The surface that the binder covered was made mostly of β-strands and their connecting loops, with aromatic side chains lying among charged and polar ones. It belonged to a DUF3127 domain-containing protein from an uncultured Caudovirales phage, and the binder was a helical miniprotein of 73 residues.

Target sequence: MNIEIKGQIVGINETEVKSEKFSKREFKVTTLDQYPNTYKIQVTNEKCPLLDKFKVGDEVNVHCNLNGRDWTNPTTQIVSNFISLDCWRIEQVTNEVKVENTILEDSKDLPF

Starting binder: SEEEELAREIADLIEGLEEIERENPDADIREIIRRSIRAVRSMPFSPADLEAARQYLLDVFNIIDRVEEEKQQ

Modelled complex:
């Protein structure tokens, strides 16, 4: 299932090499809504360098596949469910310059 | 093309799993890999099936990581 997650990067791990043909790199994004969620997201192989131009604090739009799969342990026959977010594109969100409203406060208690 | 790049990615993922299978002493992990590769090779061939195969193979790598973590405890 293809989804988009917009938020702020809160962590970027180093690339982990699993074999000669497979590496992965995990990062975390926290949403900027009223009830924030933090998602662990991964990139793989040739996409691992995509994170090189991003840093913690960047606001991004992340394009992911949401994957879910049951897995049965062949020895115990116990079923586990496995969910992951596989990123294939990251875009930096450029905010417009905001005009801050300055609220003038009563200065009766300002010390010097 | 996009199909050629996807097919190449799938081939690389399978090769990565085969490398782990040859080197890993854990019988459960080797069985997971053998079953997973067999399942992908039996999938119907279509462009939509290539994306599903890619996702399936990525899931297998994540499952292997979890199994290894659990056994290190």

Every structure and binding outcome here was computed rather than measured. Each candidate carried substitutions in the binder and was compared with the parent sequence, meaning the best design up to that point.

## Candidate 1

Against the starting sequence, p.Gln55Gly + p.Tyr56His + p.Asp59Ile won by a wide margin on predicted affinity, and became the parent sequence. In the binder's third helix, Asp59 had formed a salt bridge with target Arg69 but sat near the like charge of target Asp86. Isoleucine instead lay against the target's Asn67, Arg69 and Phe82. His56 added a hydrogen bond to target Arg69, while Gly55 gave up one to target Asn67. Trading charge for nonpolar contact plausibly helped, though no substitution was isolated.

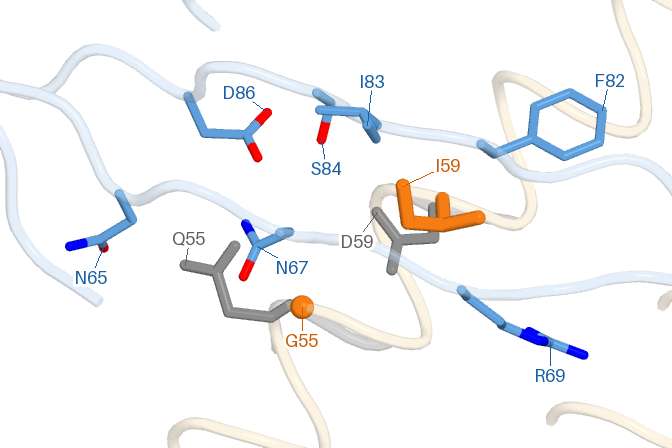
Binder p.Asp59Ile + p.Gln55Gly near target Asn67, Arg69, Phe82 and Asp86, with old side chains gray, new ones orange and target residues blue. The close-ups each come from a single predicted structure, whose polar contacts are dashed; some don't hold up in repeat predictions, and the text doesn't count them.

## Candidate 2

The p.Glu51Lys + p.Phe61Met + p.Ile63Met variant was dropped, being predicted to bind worse. Binder position 51 had hardly been involved. The methionines kept the old contacts with target Phe22, Trp71 and Phe82, and also reached target Lys18 and Arg69. Perhaps their flexible chains fitted the rings less snugly, but the contacts alone did not explain the loss.

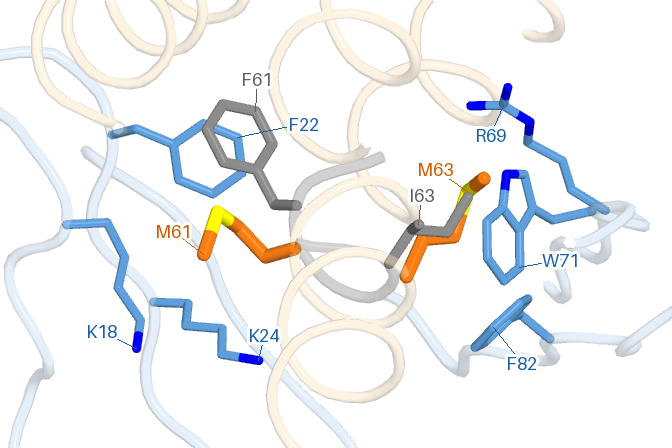
Binder p.Ile63Met + p.Phe61Met beside target Phe22, Trp71 and Phe82.

## Candidate 3

In the model, p.Ile63Leu + p.Arg66Glu + p.Glu70Ser was strongly unfavorable for binding. Binder Ile63 had rested against target Trp71 and Phe82, and binder Arg66 against that same phenylalanine, while position 70 had no lasting contact. The variant could not be placed reliably, so its new contacts were unknown.

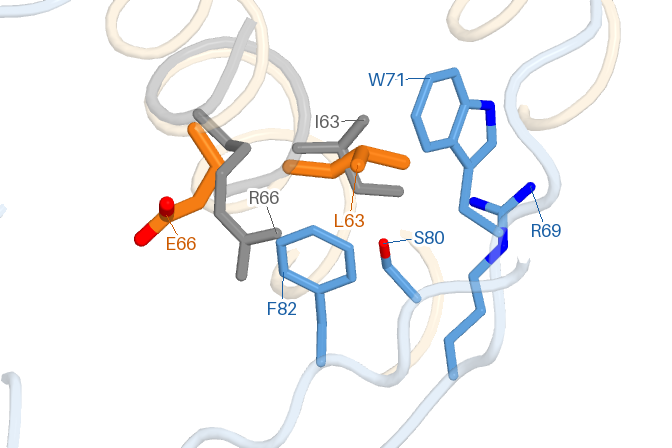
Binder p.Ile63Leu + p.Arg66Glu near target Trp71 and Phe82.

## Candidate 4

The expectation for p.Glu5Lys + p.Asn62Asp + p.Ile63Ser was much weaker binding. Binder position 5 merely exchanged one like-charged neighbor, target Glu46, for another, Lys47. Binder Asp62 gained a salt bridge to target Lys24, but binder Asp65 lost its own. Ser63 still met target Trp71 and Phe82, although a small hydroxyl side chain probably covered them poorly.

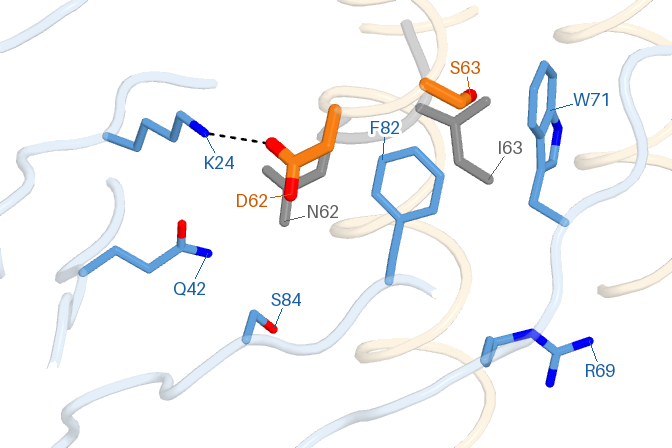
Binder p.Asn62Asp + p.Ile63Ser with target Lys24, Trp71 and Phe82.

## Candidate 5

Following p.Glu15Lys + p.Leu58Ala + p.Phe61Trp, predicted affinity fell steeply. In the parent sequence, Glu15 had paired with target Lys21, and Leu58 and Phe61 had both touched target Phe22. Reversing the charge or resizing either hydrophobic side chain could have hurt, but no dependable complex emerged to show which.

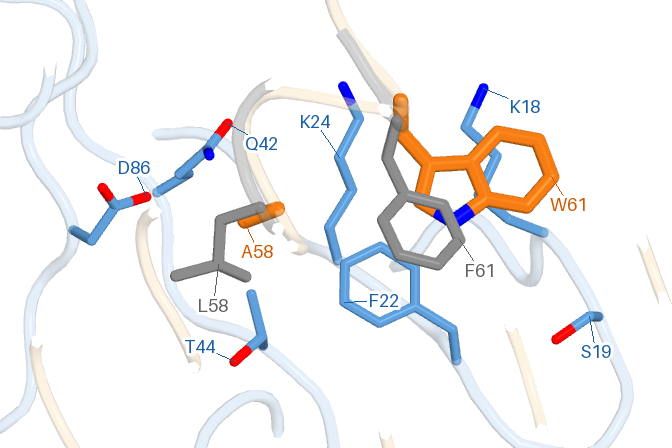
Binder p.Leu58Ala + p.Phe61Trp around target Phe22 and Thr44.

## Candidate 6

For binding to the target, p.Glu15Ala + p.Glu19Ala + p.Arg54Tyr was computed to be highly unfavorable. The alanines in the binder's first helix lost the salt bridge to target Lys21 and the hydrogen bond to the backbone of target Glu20. Tyr54 gave up arginine's hydrogen bond to target Asn65 and only grazed the surface. These polar links apparently mattered as a group.

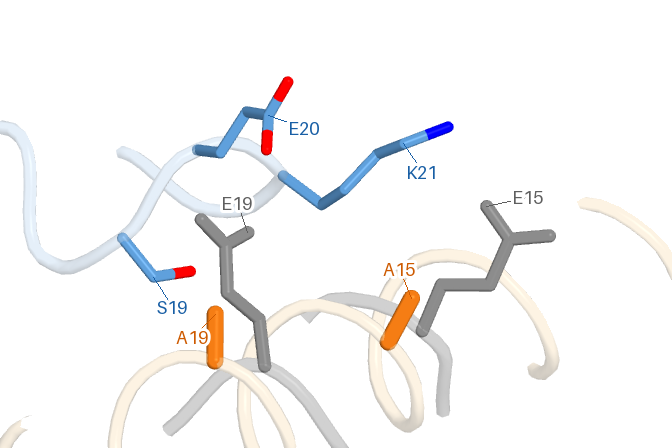
Binder p.Glu19Ala + p.Glu15Ala facing target Ser19, Glu20 and Lys21.

## Candidate 7

Against the parent sequence, p.Glu5Arg + p.Ile59Met + p.Ile63Leu lost heavily on predicted affinity. Removing the binder's acid near target Glu46 might have eased repulsion, but both isoleucines touching target Phe82 went with it. Their β-branched shape may have mattered, although the modelled placement was too uncertain to tell.

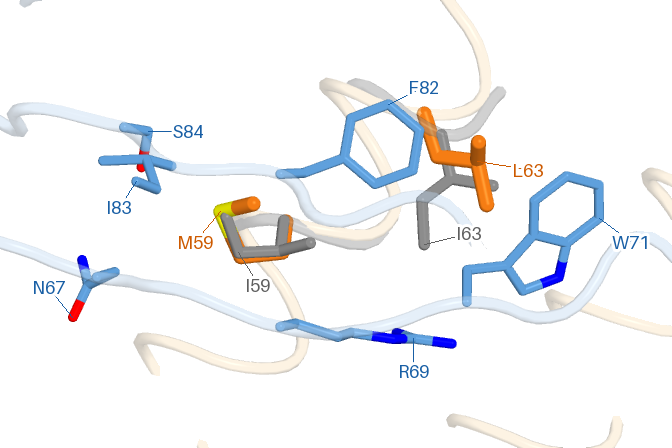
Binder p.Ile59Met + p.Ile63Leu near target Arg69, Trp71 and Phe82.

## Candidate 8

The p.Gly55Asp + p.Ile59Ala + p.Ile63Leu variant was discarded, with far poorer binding predicted. Again no trustworthy arrangement was found. Alanine removed most of the side chain that had spanned target Asn67, Arg69 and Phe82, and aspartate introduced a charge close by. Either could have contributed, as could the binder's recurring Leu63.

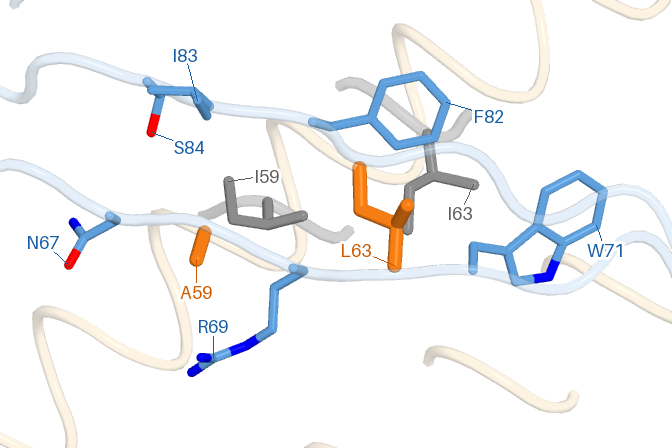
Binder p.Ile59Ala + p.Ile63Leu beside target Asn67, Arg69, Trp71 and Phe82.

## Candidate 9

The combination p.Glu15Gly + p.Leu58Val + p.Ile59Lys was very unfavorable for modelled binding, and the binder settled in a different position. Its residue 58 moved from target Phe22, Thr44 and Asp86 over to Trp71 and Pro74. Gly15 lost the salt bridge to target Lys21, and Lys59 found no stable partner. Lysine was presumably ill suited to a site beside the target's positive Arg69.

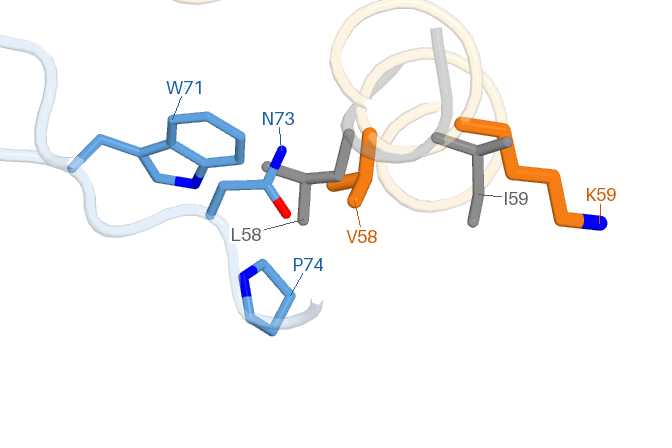
Binder p.Leu58Val + p.Ile59Lys near target Trp71 and Pro74, with the old binder laid onto the new pose.

## Candidate 10

The calculation suggested that p.Glu3Arg + p.Leu13Tyr + p.Glu31Leu strengthened binding, and this became the parent sequence. In the first helix, Tyr13 kept leucine's contact with target Phe22 and added a hydrogen bond to target Thr44. In the second, Leu31 met target Pro74, where glutamate had made no lasting contact. Binder position 3 stayed off the interface, so the other substitutions seemed likelier contributors.

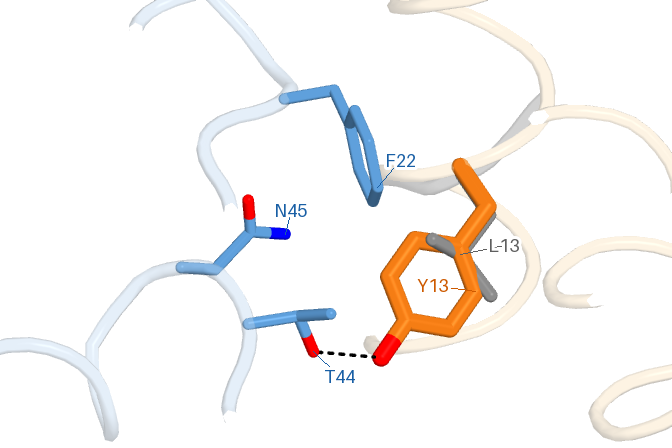
Binder p.Leu13Tyr with target Phe22, Thr44 and Asn45.

## Candidate 11

After p.Val60Glu + p.Ile63Leu + p.Asp65Tyr, computed affinity decreased sharply, and the binder could not be positioned with confidence. Tyrosine removed the charge that had paired with target Lys18 and Lys24, while glutamate put a charge where valine had just brushed target Arg69. Every candidate with binder Leu63 had now lacked a reliable placement, though it had never been tried alone.

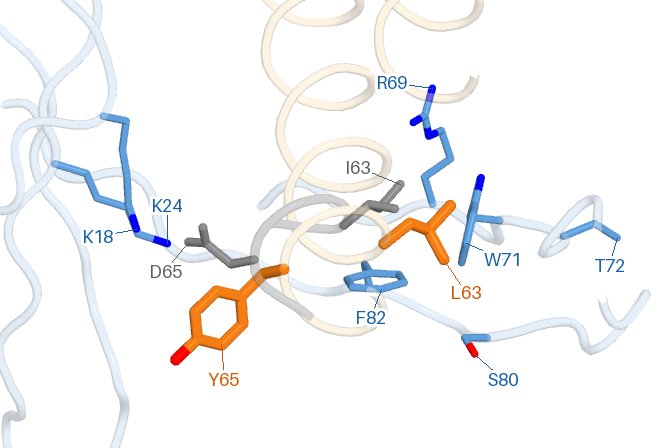
Binder p.Asp65Tyr + p.Ile63Leu, laid onto the earlier design's pose, near target Lys18, Lys24, Trp71 and Phe82.

## Candidate 12

Toward this target, p.Tyr13Leu + p.His56Tyr + p.Ile59Ser was predicted to be deeply unfavorable. Leu13 lost the hydrogen bond to target Thr44. Tyr56 and Ser59 both hydrogen-bonded to target Arg69, but serine abandoned isoleucine's contacts with target Asn67, Phe82 and Ile83. The added polar bonding evidently did not make up for those losses.

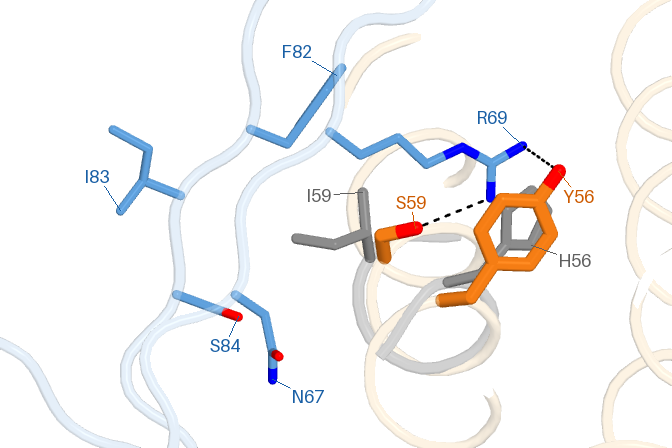
Binder p.Ile59Ser + p.His56Tyr around target Asn67, Arg69 and Phe82.

## Candidate 13

Against the parent sequence, p.Val60Ala + p.Arg66Phe + p.Val67Ile won on predicted affinity and took its place. Binder Arg66 had touched target Phe82, whereas phenylalanine reached target Trp71 as well. Ile67 kept valine's contact with that tryptophan, and Ala60 stayed marginal. Fuller nonpolar cover of the rings was a plausible cause, although binder Ser36 and the His56 backbone also gained hydrogen bonds to target Arg69.

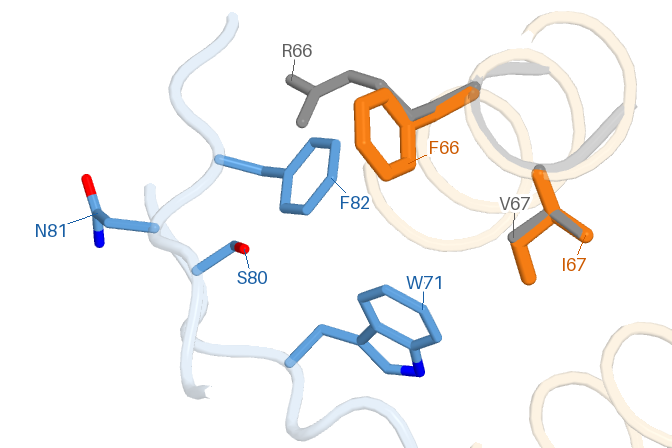
Binder p.Arg66Phe + p.Val67Ile against target Trp71 and Phe82.

## Candidate 14

The p.Asn24Thr + p.Val40Ala + p.Ile64Val variant brought no real gain or loss in predicted binding, so the parent sequence stayed. These binder positions, in a loop and the second and third helices, made no persistent target contact before or after, which fitted the outcome.

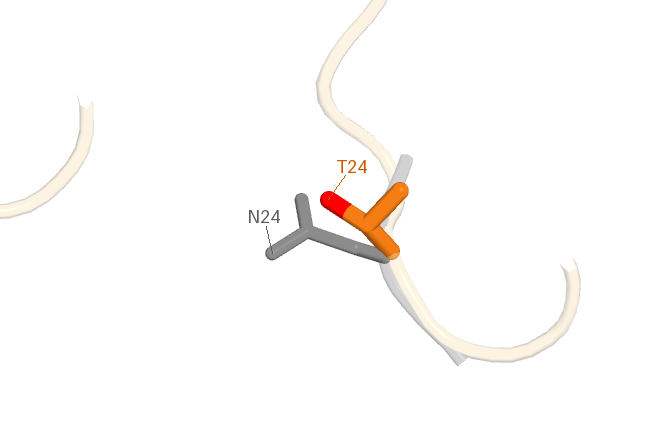
Binder p.Asn24Thr, with no target residue close enough to be drawn.

## Candidate 15

In the model, p.Ile20Asn + p.Leu58Tyr + p.Asp65Gln was strongly unfavorable for binding. Binder position 20 remained peripheral, and Tyr58 kept leucine's neighbors, target Thr44 and Asp86. Gln65 hydrogen-bonded to target Glu16 and Lys24 but surrendered the salt bridges to target Lys18 and Lys24. Losing that charge may have been costly, as may tyrosine's bulk.

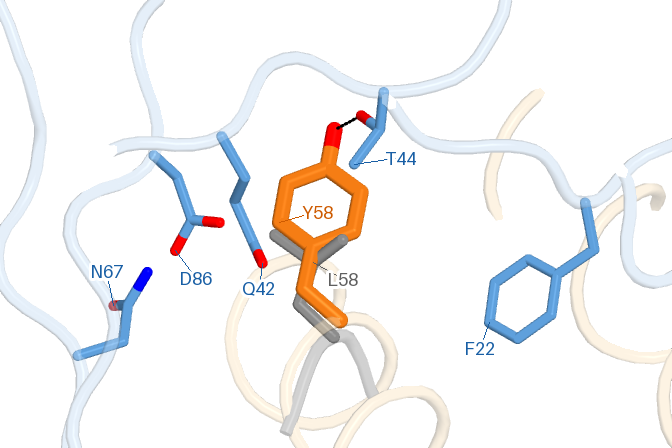
Binder p.Leu58Tyr near target Phe22, Thr44 and Asp86.

## Candidate 16

The expectation was that p.Glu9Lys + p.Gly55Asp + p.Ile63Val greatly weakened binding. Binder position 9 switched its salt bridge from target Lys47 to Glu46. Asp55 hydrogen-bonded to target Asn65 and Asn67 but approached the like charge of target Asp86, and the shorter Val63 no longer reached target Arg69. Repulsion and looser packing may have outweighed the new bonds.

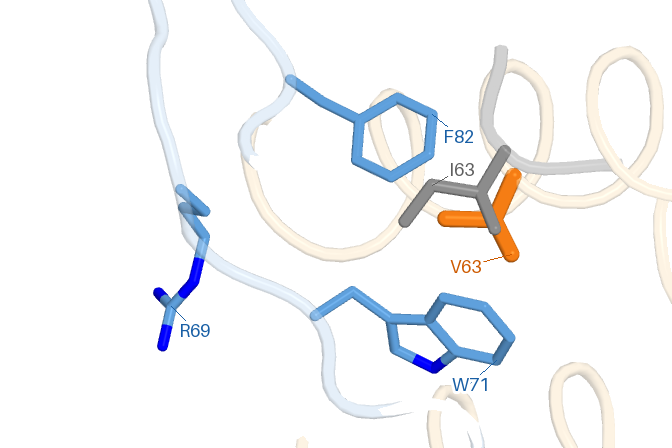
Binder p.Ile63Val beside target Arg69, Trp71 and Phe82.

## Candidate 17

Following p.Ala11Arg + p.Ser42Ala + p.Asn62Ile, predicted affinity was roughly maintained, and the parent sequence was kept. Binder positions 11 and 42 stayed clear of the target. Position 62 traded a hydrogen bond to target Lys24 for nonpolar contact with target Phe82, apparently a near-even exchange.

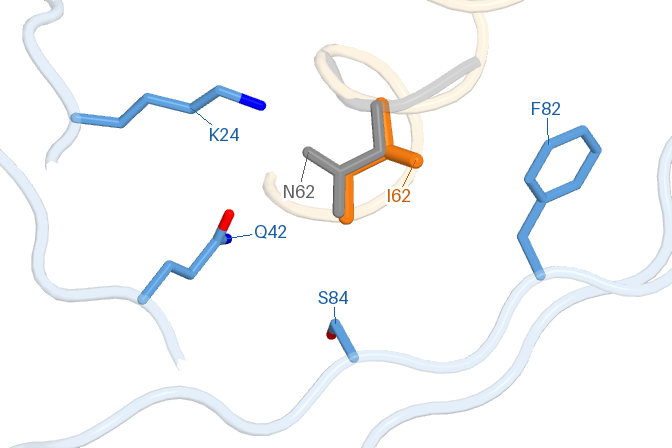
Binder p.Asn62Ile with target Lys24 and Phe82.

## What the predictions favored

The best design was candidate 13, which also carried the substitutions of candidates 1 and 10 and was predicted to bind far better than the start.

Final binder: SEREELAREIADYIEGLEEIERENPDADIRLIIRRSIRAVRSMPFSPADLEAARGHLLIAFNIIDFIEEEKQQ

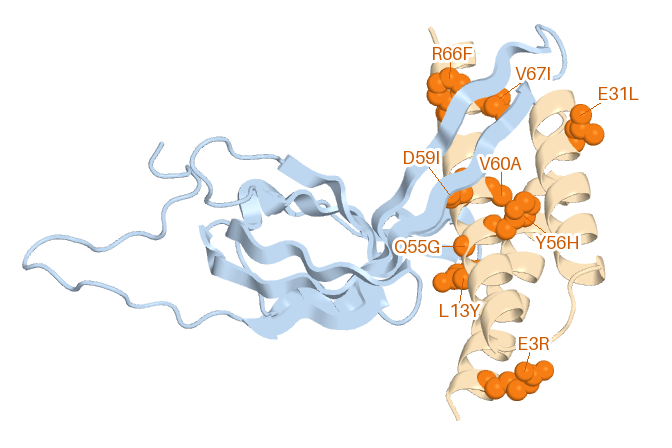
The whole final complex, with the target pale blue, the binder pale orange and side chains that differ from the start as orange spheres.

Substitutions always came in groups, so preferences at single positions remained inferences. The predictions favored nonpolar cover of the target's Trp71 and Phe82 and the stem of its Arg69, supplied by binder Ile59, Ile63, Phe66 and Ile67, with His56 hydrogen-bonding to the arginine. Around target Phe22 and Thr44 they favored binder Tyr13, Leu58 and Phe61, and at target Pro74, binder Leu31.

At the polar margins, they favored binder Asp65 between target Lys18 and Lys24, and binder Glu15 and Glu19 along target Ser19 to Lys21. Binder position 62 tolerated asparagine or isoleucine. The changes to avoid, on these predictions, were an acid at binder position 55 near target Asp86, loss of those marginal acids, and replacement of binder Ile59 or Ile63, even by other hydrophobic residues.